# Mutating a minibinder against an Xre/MbcA/ParS-like antitoxin domain

This site posed a mixed chemical problem: aromatic and aliphatic side chains lay among charged ones on the target's helices, with acidic loops alongside. A binder had to cover such a surface while paying for any water it stripped from polar groups. The target was an antitoxin Xre/MbcA/ParS-like toxin-binding domain-containing protein from Alphaproteobacteria, or possibly one domain of it.

Target sequence: MVRSANSRFIDADRVLHDRIVASTDRIIKMMPAAAKAAAISSIDVPSLVFHLALGIPSVETDDPETAERITNAIAFKRRLIDAAGGALTAEKVRALLGHKTIQAVYKAVKDRRLLMVEDNGTKLFPVFQFDGNAILSGISKVLNAAPQTTRWAILQYLVGGDEGLDGMRPIELLKGSEVEVERVVRFARTLED

Starting 90-residue minibinder: MRRRLRSALLDDFAQFVILFPRPRGRSFARRQRALLRELLREFPDPDELKEEFRKASRVFQVVFFGIDDEERFERQLRRVDREIDEVARE

Predicted structure:
Amino acid sequence: MVRSANSRFIDADRVLHDRIVASTDRIIKMMPAAAKAAAISSIDVPSLVFHLALGIPSVETDDPETAERITNAIAFKRRLIDAAGGALTAEKVRALLGHKTIQAVYKAVKDRRLLMVEDNGTKLFPVFQFDGNAILSGISKVLNAAPQTTRWAILQYLVGGDEGLDGMRPIELLKGSEVEVERVVRFARTLED
Amino acid sequence: MRRRLRSALLDDFAQFVILFPRPRGRSFARRQRALLRELLREFPDPDELKEEFRKASRVFQVVFFGIDDEERFERQLRRVDREIDEVARE
């Protein structure tokens, strides 16, 4: 901090800083590792504050339960990514698909040709959707079949089994015959019925 | 242990509702309502369940989608409140 001639501004900043530090030190020590990782990964101040607040064991009831819930929610999100075979960054997708710019990757997402999820502001591209240097043709069909369904819900559908698919996983069927791909797309429409 | 089972069931319902904000298809609607019936056995007071669901669903909303779209989230909570009351009267 550059020294200022105005001691009242320095005092207010110091007091606020000291209160924030005193409040957060204990919270951080009590946060599960996954909750800390989520807070560290926050891309903006409102998201950071929110994750810290969710990780706070309050002096009220349910603080340990809330902390466990945050941890389990983060673990579930990571499990979905792991079930998808992991995820690529936008730059790796750019290189893989032969695009000259990252903006071309984001245009593909906007045009519903490529599946992206956001994890605390980080843009992740599930690996299963890629076949060599191309995107599986069924990805665009699924995305367009369920335009009101969240990207995380579409990911969950694609990596999870469904009773309507006789326990077969959509990510495996999308690599199969056109009949199998068509079946996945047809069931994706039921996400919106 | 009993508290863990209650919390796990609540988390399953909250995750399902947050990921699929408009229950679509007969399979998804049936599963959502089945989870809700199980929850009401563990939370016999519908007002307690509404409060606990609101707490849980807020966490999942933030973890998956950040702090966006509060109005849409609140509309979904009101829909679930009505469903809880409806199933509780069964």

All structures, and all verdicts on whether binding rose, fell or held, were computed rather than measured. Each variant was made from the best design so far, called the reference, and compared with it.

## Variant 1: F64L

After F64L, the predicted affinity for the target was lower. F64, on binder helix 3, had rested against target F76, K77 and W152, whereas the leucine variant could not be placed reliably. Leucine is also hydrophobic, so greasiness alone seemed insufficient, and the size and shape of the phenyl ring probably mattered. The starting design remained the reference.

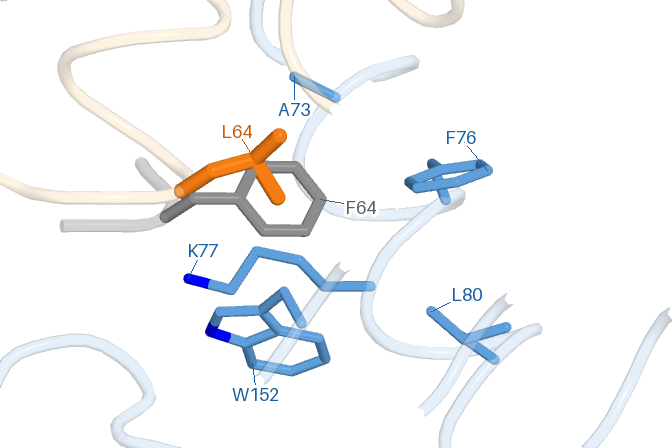
F64L, with the old side chain in gray, the new one in orange, and target residues including F76, K77 and W152 in blue. Only one of the repeated predictions is pictured each time, with dashes for its possible hydrogen bonds; some don't hold up in repeat predictions, and the text doesn't count them.

## Variant 2: K55A

When K55A was applied to the binder, predicted binding stayed about flat. Neither lysine nor alanine at this helix 3 position kept a steady contact with the target, which suggested that the lysine was dispensable. A salt bridge appeared elsewhere, between binder R3 and target E65, without a clear benefit. The mutation was not kept.

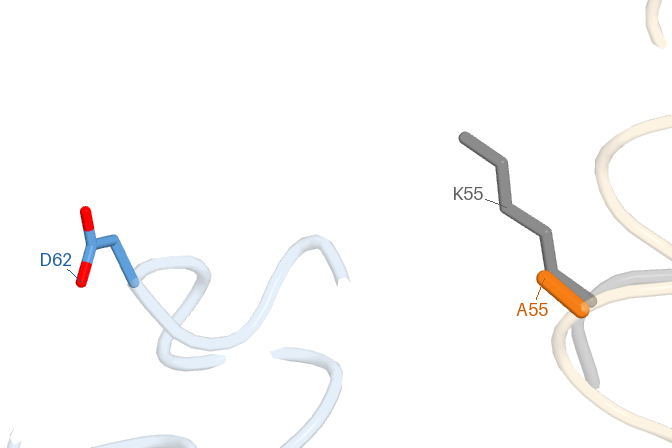
K55A, shown with target D62.

## Variant 3: A56Y

With A56Y, the binder's modelled hold on the target loosened. The methyl group of A56, on helix 3, had sat against target R69. The variant gave no trustworthy bound structure, but a plausible reading was that tyrosine needed more room than this close approach allowed. Alanine stayed.

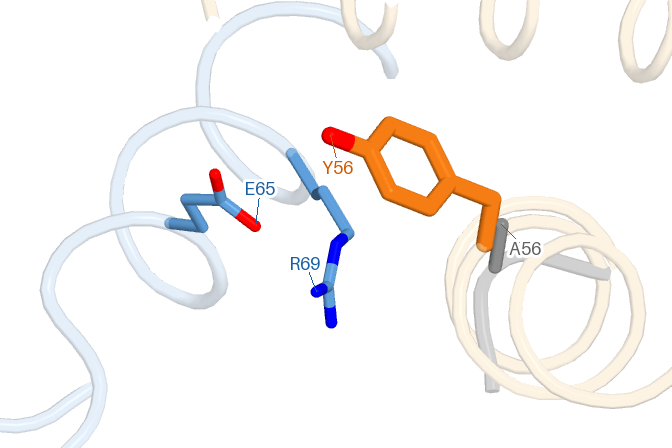
A56Y beside target E65 and R69.

## Variant 4: F65L

With F65L introduced, the computed affinity fell. F65, on helix 3, had leaned on target T150 and W152, and the binding mode became uncertain with leucine. A flat ring can cover more of a tryptophan than a branched aliphatic group can, which may have accounted for the loss. Phenylalanine was retained.

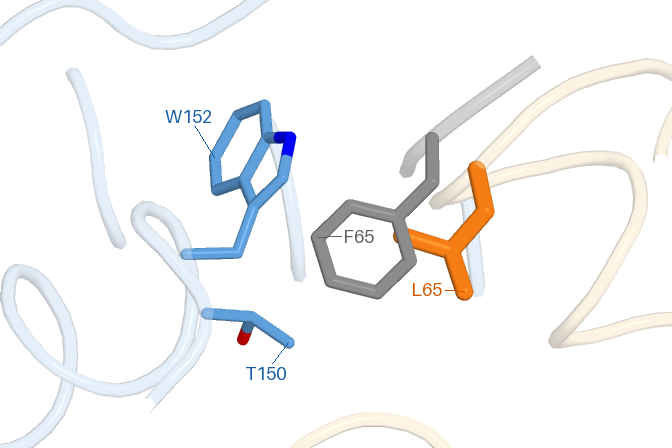
F65L with target T150 and W152.

## Variant 5: G25N

Making G25N sent predicted binding up sharply. G25, in the binder loop between helices 1 and 2, had formed a backbone-to-backbone hydrogen bond with target T190. Asparagine preserved that bond, nestled against T190 and added hydrogen bonds to target D162 and T190.

An amide can both donate and accept hydrogen bonds, so it likely suited this pairing of a carboxylate and a threonine. The bridge from binder R3 to target E65 also appeared, but it had brought no clear gain with K55A. The G25N variant became the reference.

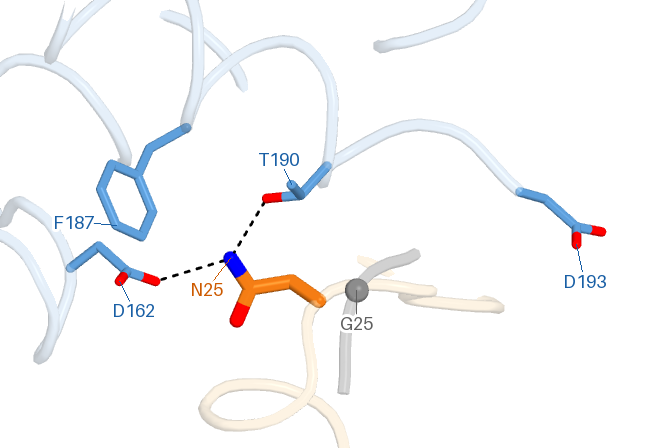
G25N among target D162, F187, T190 and D193.

## Variant 6: F20L

After F20L, the expected affinity was much lower. F20, in the same binder loop, had spanned target A153, Q156 and L191, while leucine reached only L191. Binder S27 also lost its hydrogen bond to target D162, and binder F28 lost contact with that residue. The large ring apparently bridged separate target helices and may have helped seat binder helix 2. The mutation was discarded.

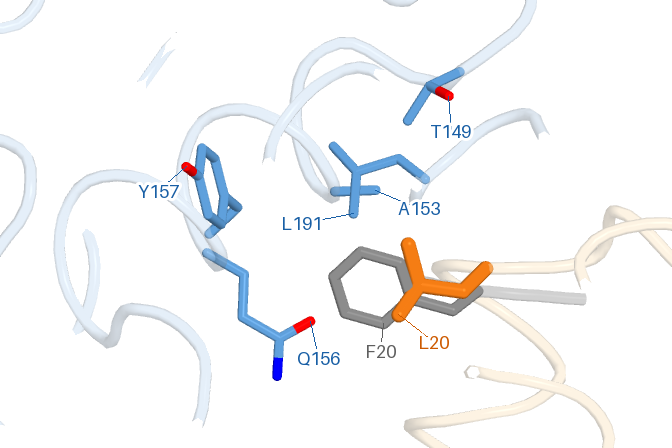
F20L with target residues including A153, Q156, Y157 and L191.

## Variant 7: V62F

When V62F was applied, computed binding stayed roughly level. V62, on helix 3, had touched target L54, whereas phenylalanine only grazed target R19. The position seemed to tolerate extra bulk without offering a pocket that would reward it. The reference kept valine.

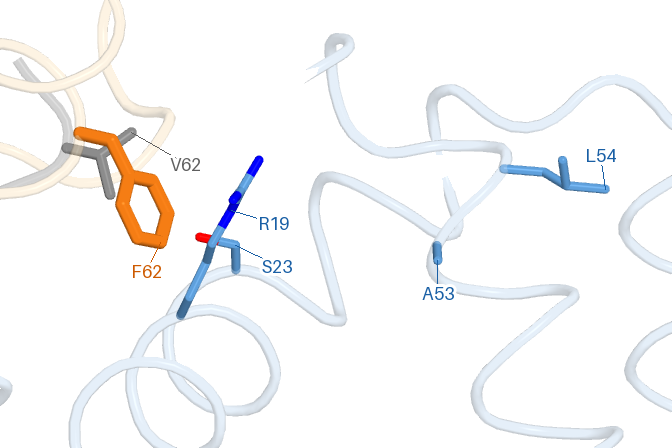
V62F near target R19, S23, A53 and L54.

## Variant 8: D11S

With D11S, the predicted hold on the target loosened greatly. D11, on helix 1, had lain against target R69 and formed a salt bridge with it. Serine merely brushed target N72.

Target R69 paired with binder E52 instead and lost contact with binder F60, while binder R22 lost its contact and salt bridge with target D193. The acid at position 11 may have helped organize the surface around the arginine, and the replacement bridge evidently did not compensate. Aspartate stayed.

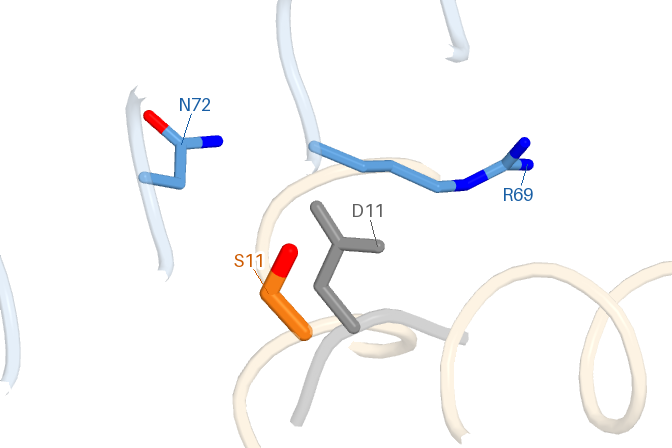
D11S beside target R69 and N72.

## Variant 9: D11E

With D11E introduced, the modelled affinity held about steady. Glutamate still lay along target R69, though without aspartate's salt bridge, and it contacted and hydrogen-bonded to target N72. Binder F60 lost touch with target R69, as did binder V62 with target L54.

Set beside serine, this suggested that a negative charge near the arginine mattered more than one exact bridge geometry, or that the new hydrogen bond offset the losses. The reference was unchanged.

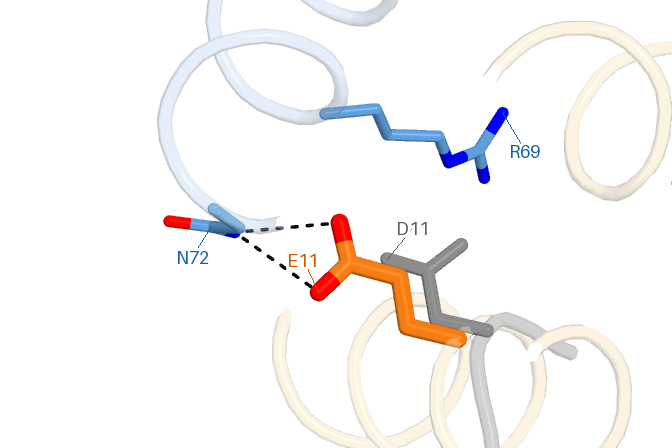
D11E with target R69 and N72.

## Variant 10: D11L

Making D11L drove predicted binding far down. Aspartate's salt bridge to target R69 was no longer chemically possible, and no dependable bound arrangement emerged. With serine and leucine both costly and glutamate tolerated, the simplest inference was that this position needed a carboxylate. Leucine was not carried forward.

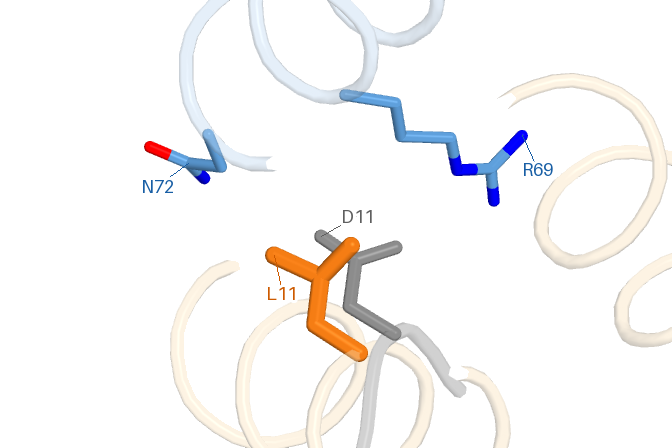
D11L alongside target R69 and N72.

## Variant 11: V59Q

After V59Q, the computed affinity was much lower. V59, on helix 3, had fitted against target R69 and I70. Glutamine touched both and also target T66, but the binder shifted on the target.

Binder N25 gained contact with target F187, and binder R31 bridged to target D162. In exchange, N25 lost its hydrogen bond to D162, binder D11 stopped resting on target R69, and binder S27 left target E163. A longer, polar side chain in a snug hydrophobic spot probably disturbed the fit well beyond its neighbours. Valine remained.

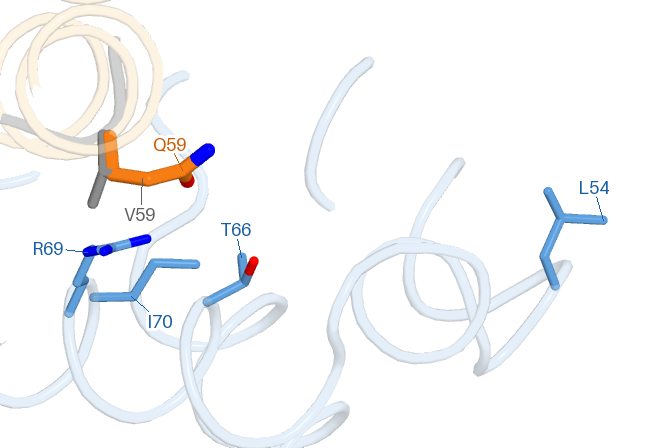
V59Q among target L54, T66, R69 and I70.

## Variant 12: F20V

When F20V was applied, expected binding dropped steeply. Where phenylalanine had covered target A153, Q156 and L191, valine made only a glancing contact with Q156. Binder L19 also came away from target A153, and the bridge from binder R22 to target D193 broke. Like leucine, valine appeared too small for this part of the site, and it was rejected.

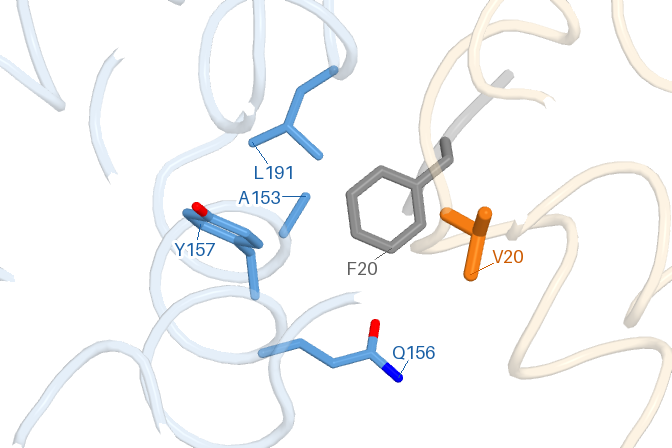
F20V with target A153, Q156, Y157 and L191.

## Variant 13: R6I

With R6I, the modelled hold loosened severely. R6, on helix 1, had made no persistent target contact, and the variant's placement was unreliable, so the contacts did not explain the result. An effect on the binder's own helix or charge balance was possible but speculative. Arginine stayed.

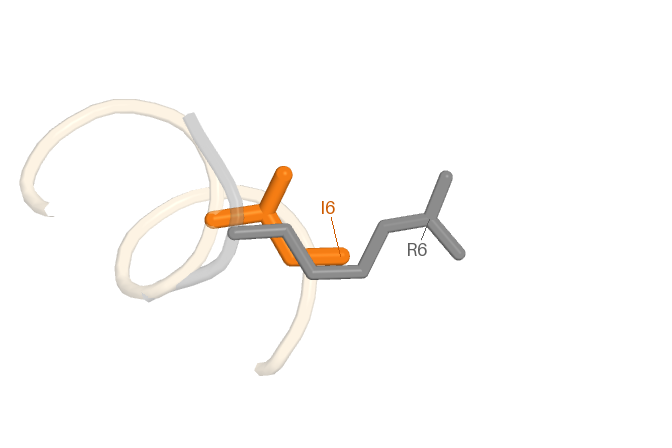
R6I, with no target residue close enough to be drawn.

## Variant 14: F64Y

With F64Y introduced, the predicted affinity fell. Tyrosine met the same target residues as phenylalanine, namely F76, K77 and W152, although binder V62 lost contact with target L54. The contacts therefore explained little. The hydroxyl may have been awkward to fit or costly to desolvate, and together with F64L this pointed to a preference for a plain phenyl ring. The reference kept F64.

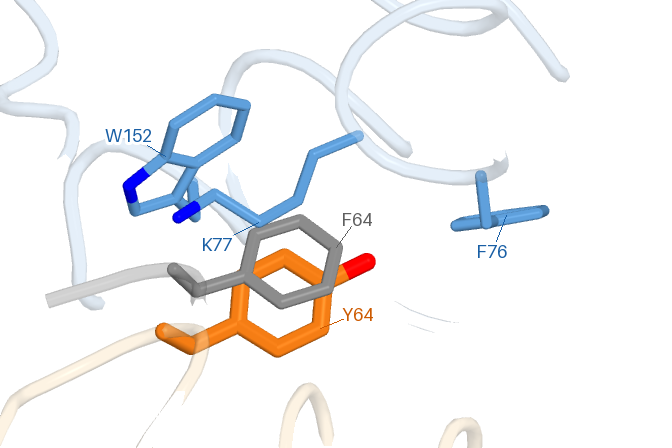
F64Y beside target F76, K77 and W152.

## Variant 15: Q15F

Making Q15F raised predicted binding by a large margin. Q15, on helix 1, had touched only target F76, while phenylalanine reached target F76, L80 and Q156. The ring probably buried hydrophobic surface that the polar amide had covered poorly.

Nearby, binder S7 gained a hydrogen bond to target R69. Binder D11 gained a hydrogen bond to target N72 and contact with F76, giving up its close packing with R69 but keeping the salt bridge. The bridges from binder R3 and R22 to target E65 and D193, respectively, disappeared, suggesting that neither was essential. G25N/Q15F became the reference.

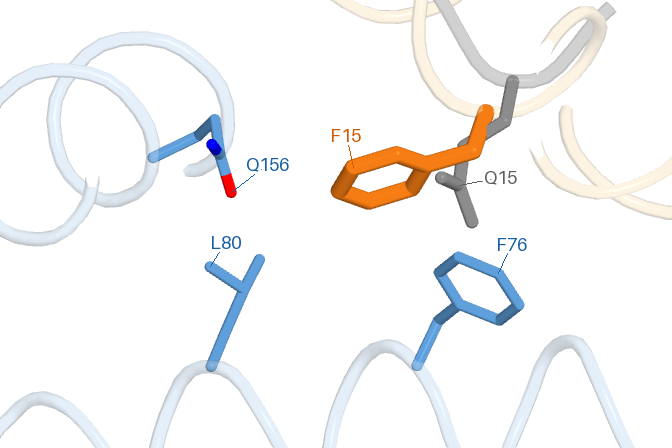
Q15F with target F76, L80 and Q156.

## Variant 16: S27R

After S27R, the expected affinity was lower. S27, on helix 2, had sat against target E163, whereas arginine only skimmed target D162, E163, G164 and F187. Binder N25 lost its hydrogen bond to target D162, binder S7 lost its bond to target R69, and binder D11 left target F76.

Although its charge complemented this acidic loop, arginine formed no salt bridge, and its bulk may have displaced better interactions. Serine was retained.

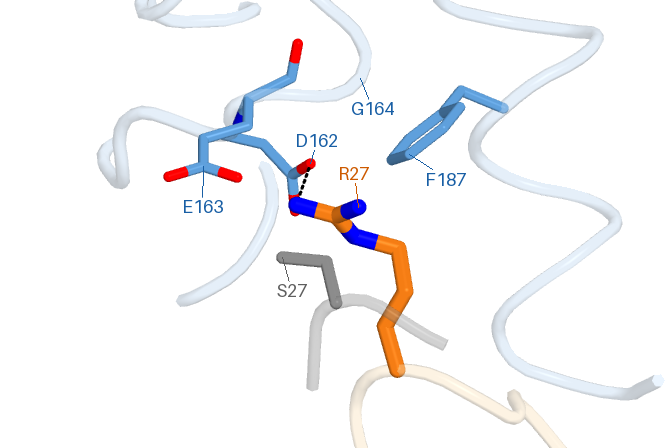
S27R near target D162, E163, G164 and F187.

## The resulting design

The best design overall was Q15F/G25N, predicted to bind far better than the starting minibinder, with a confidently modelled interface.

Final sequence: MRRRLRSALLDDFAFFVILFPRPRNRSFARRQRALLRELLREFPDPDELKEEFRKASRVFQVVFFGIDDEERFERQLRRVDREIDEVARE

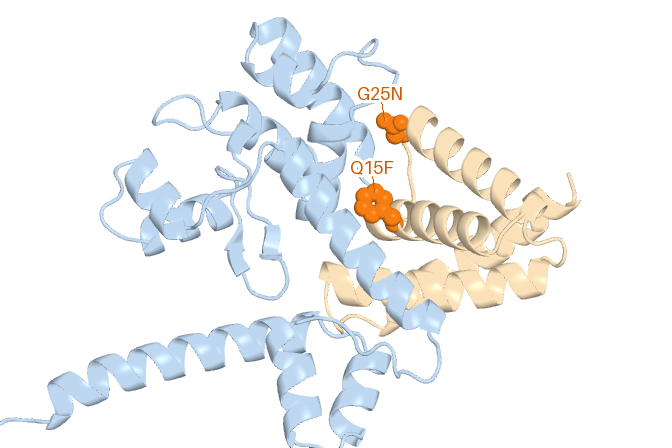
The final complex, with the target in pale blue, the binder in pale orange and the side chains changed by Q15F/G25N as orange spheres.

## What this target wanted from a binder

The predictions favored phenylalanines at the heart of the interface: binder F15 against target F76 and L80, binder F20 across target A153, Q156 and L191, and binder F64 and F65 around target W152. Near target R69 and I70, they favored compact nonpolar residues at binder positions 56 and 59.

At the polar contacts, they favored an acid, either aspartate or glutamate, at binder position 11 beside target R69, and asparagine at position 25 to hydrogen-bond with target D162 and T190. Binder positions 55 and 62 tolerated the mutations tried without benefiting.

The predictions argued against smaller aliphatic residues at binder positions 20, 64 and 65, tyrosine at 56 or 64, glutamine at 59 and loss of the charge at 11. They also disfavored arginine at 27, despite its acidic neighbours, and isoleucine in place of R6, despite that arginine's lack of a steady target contact.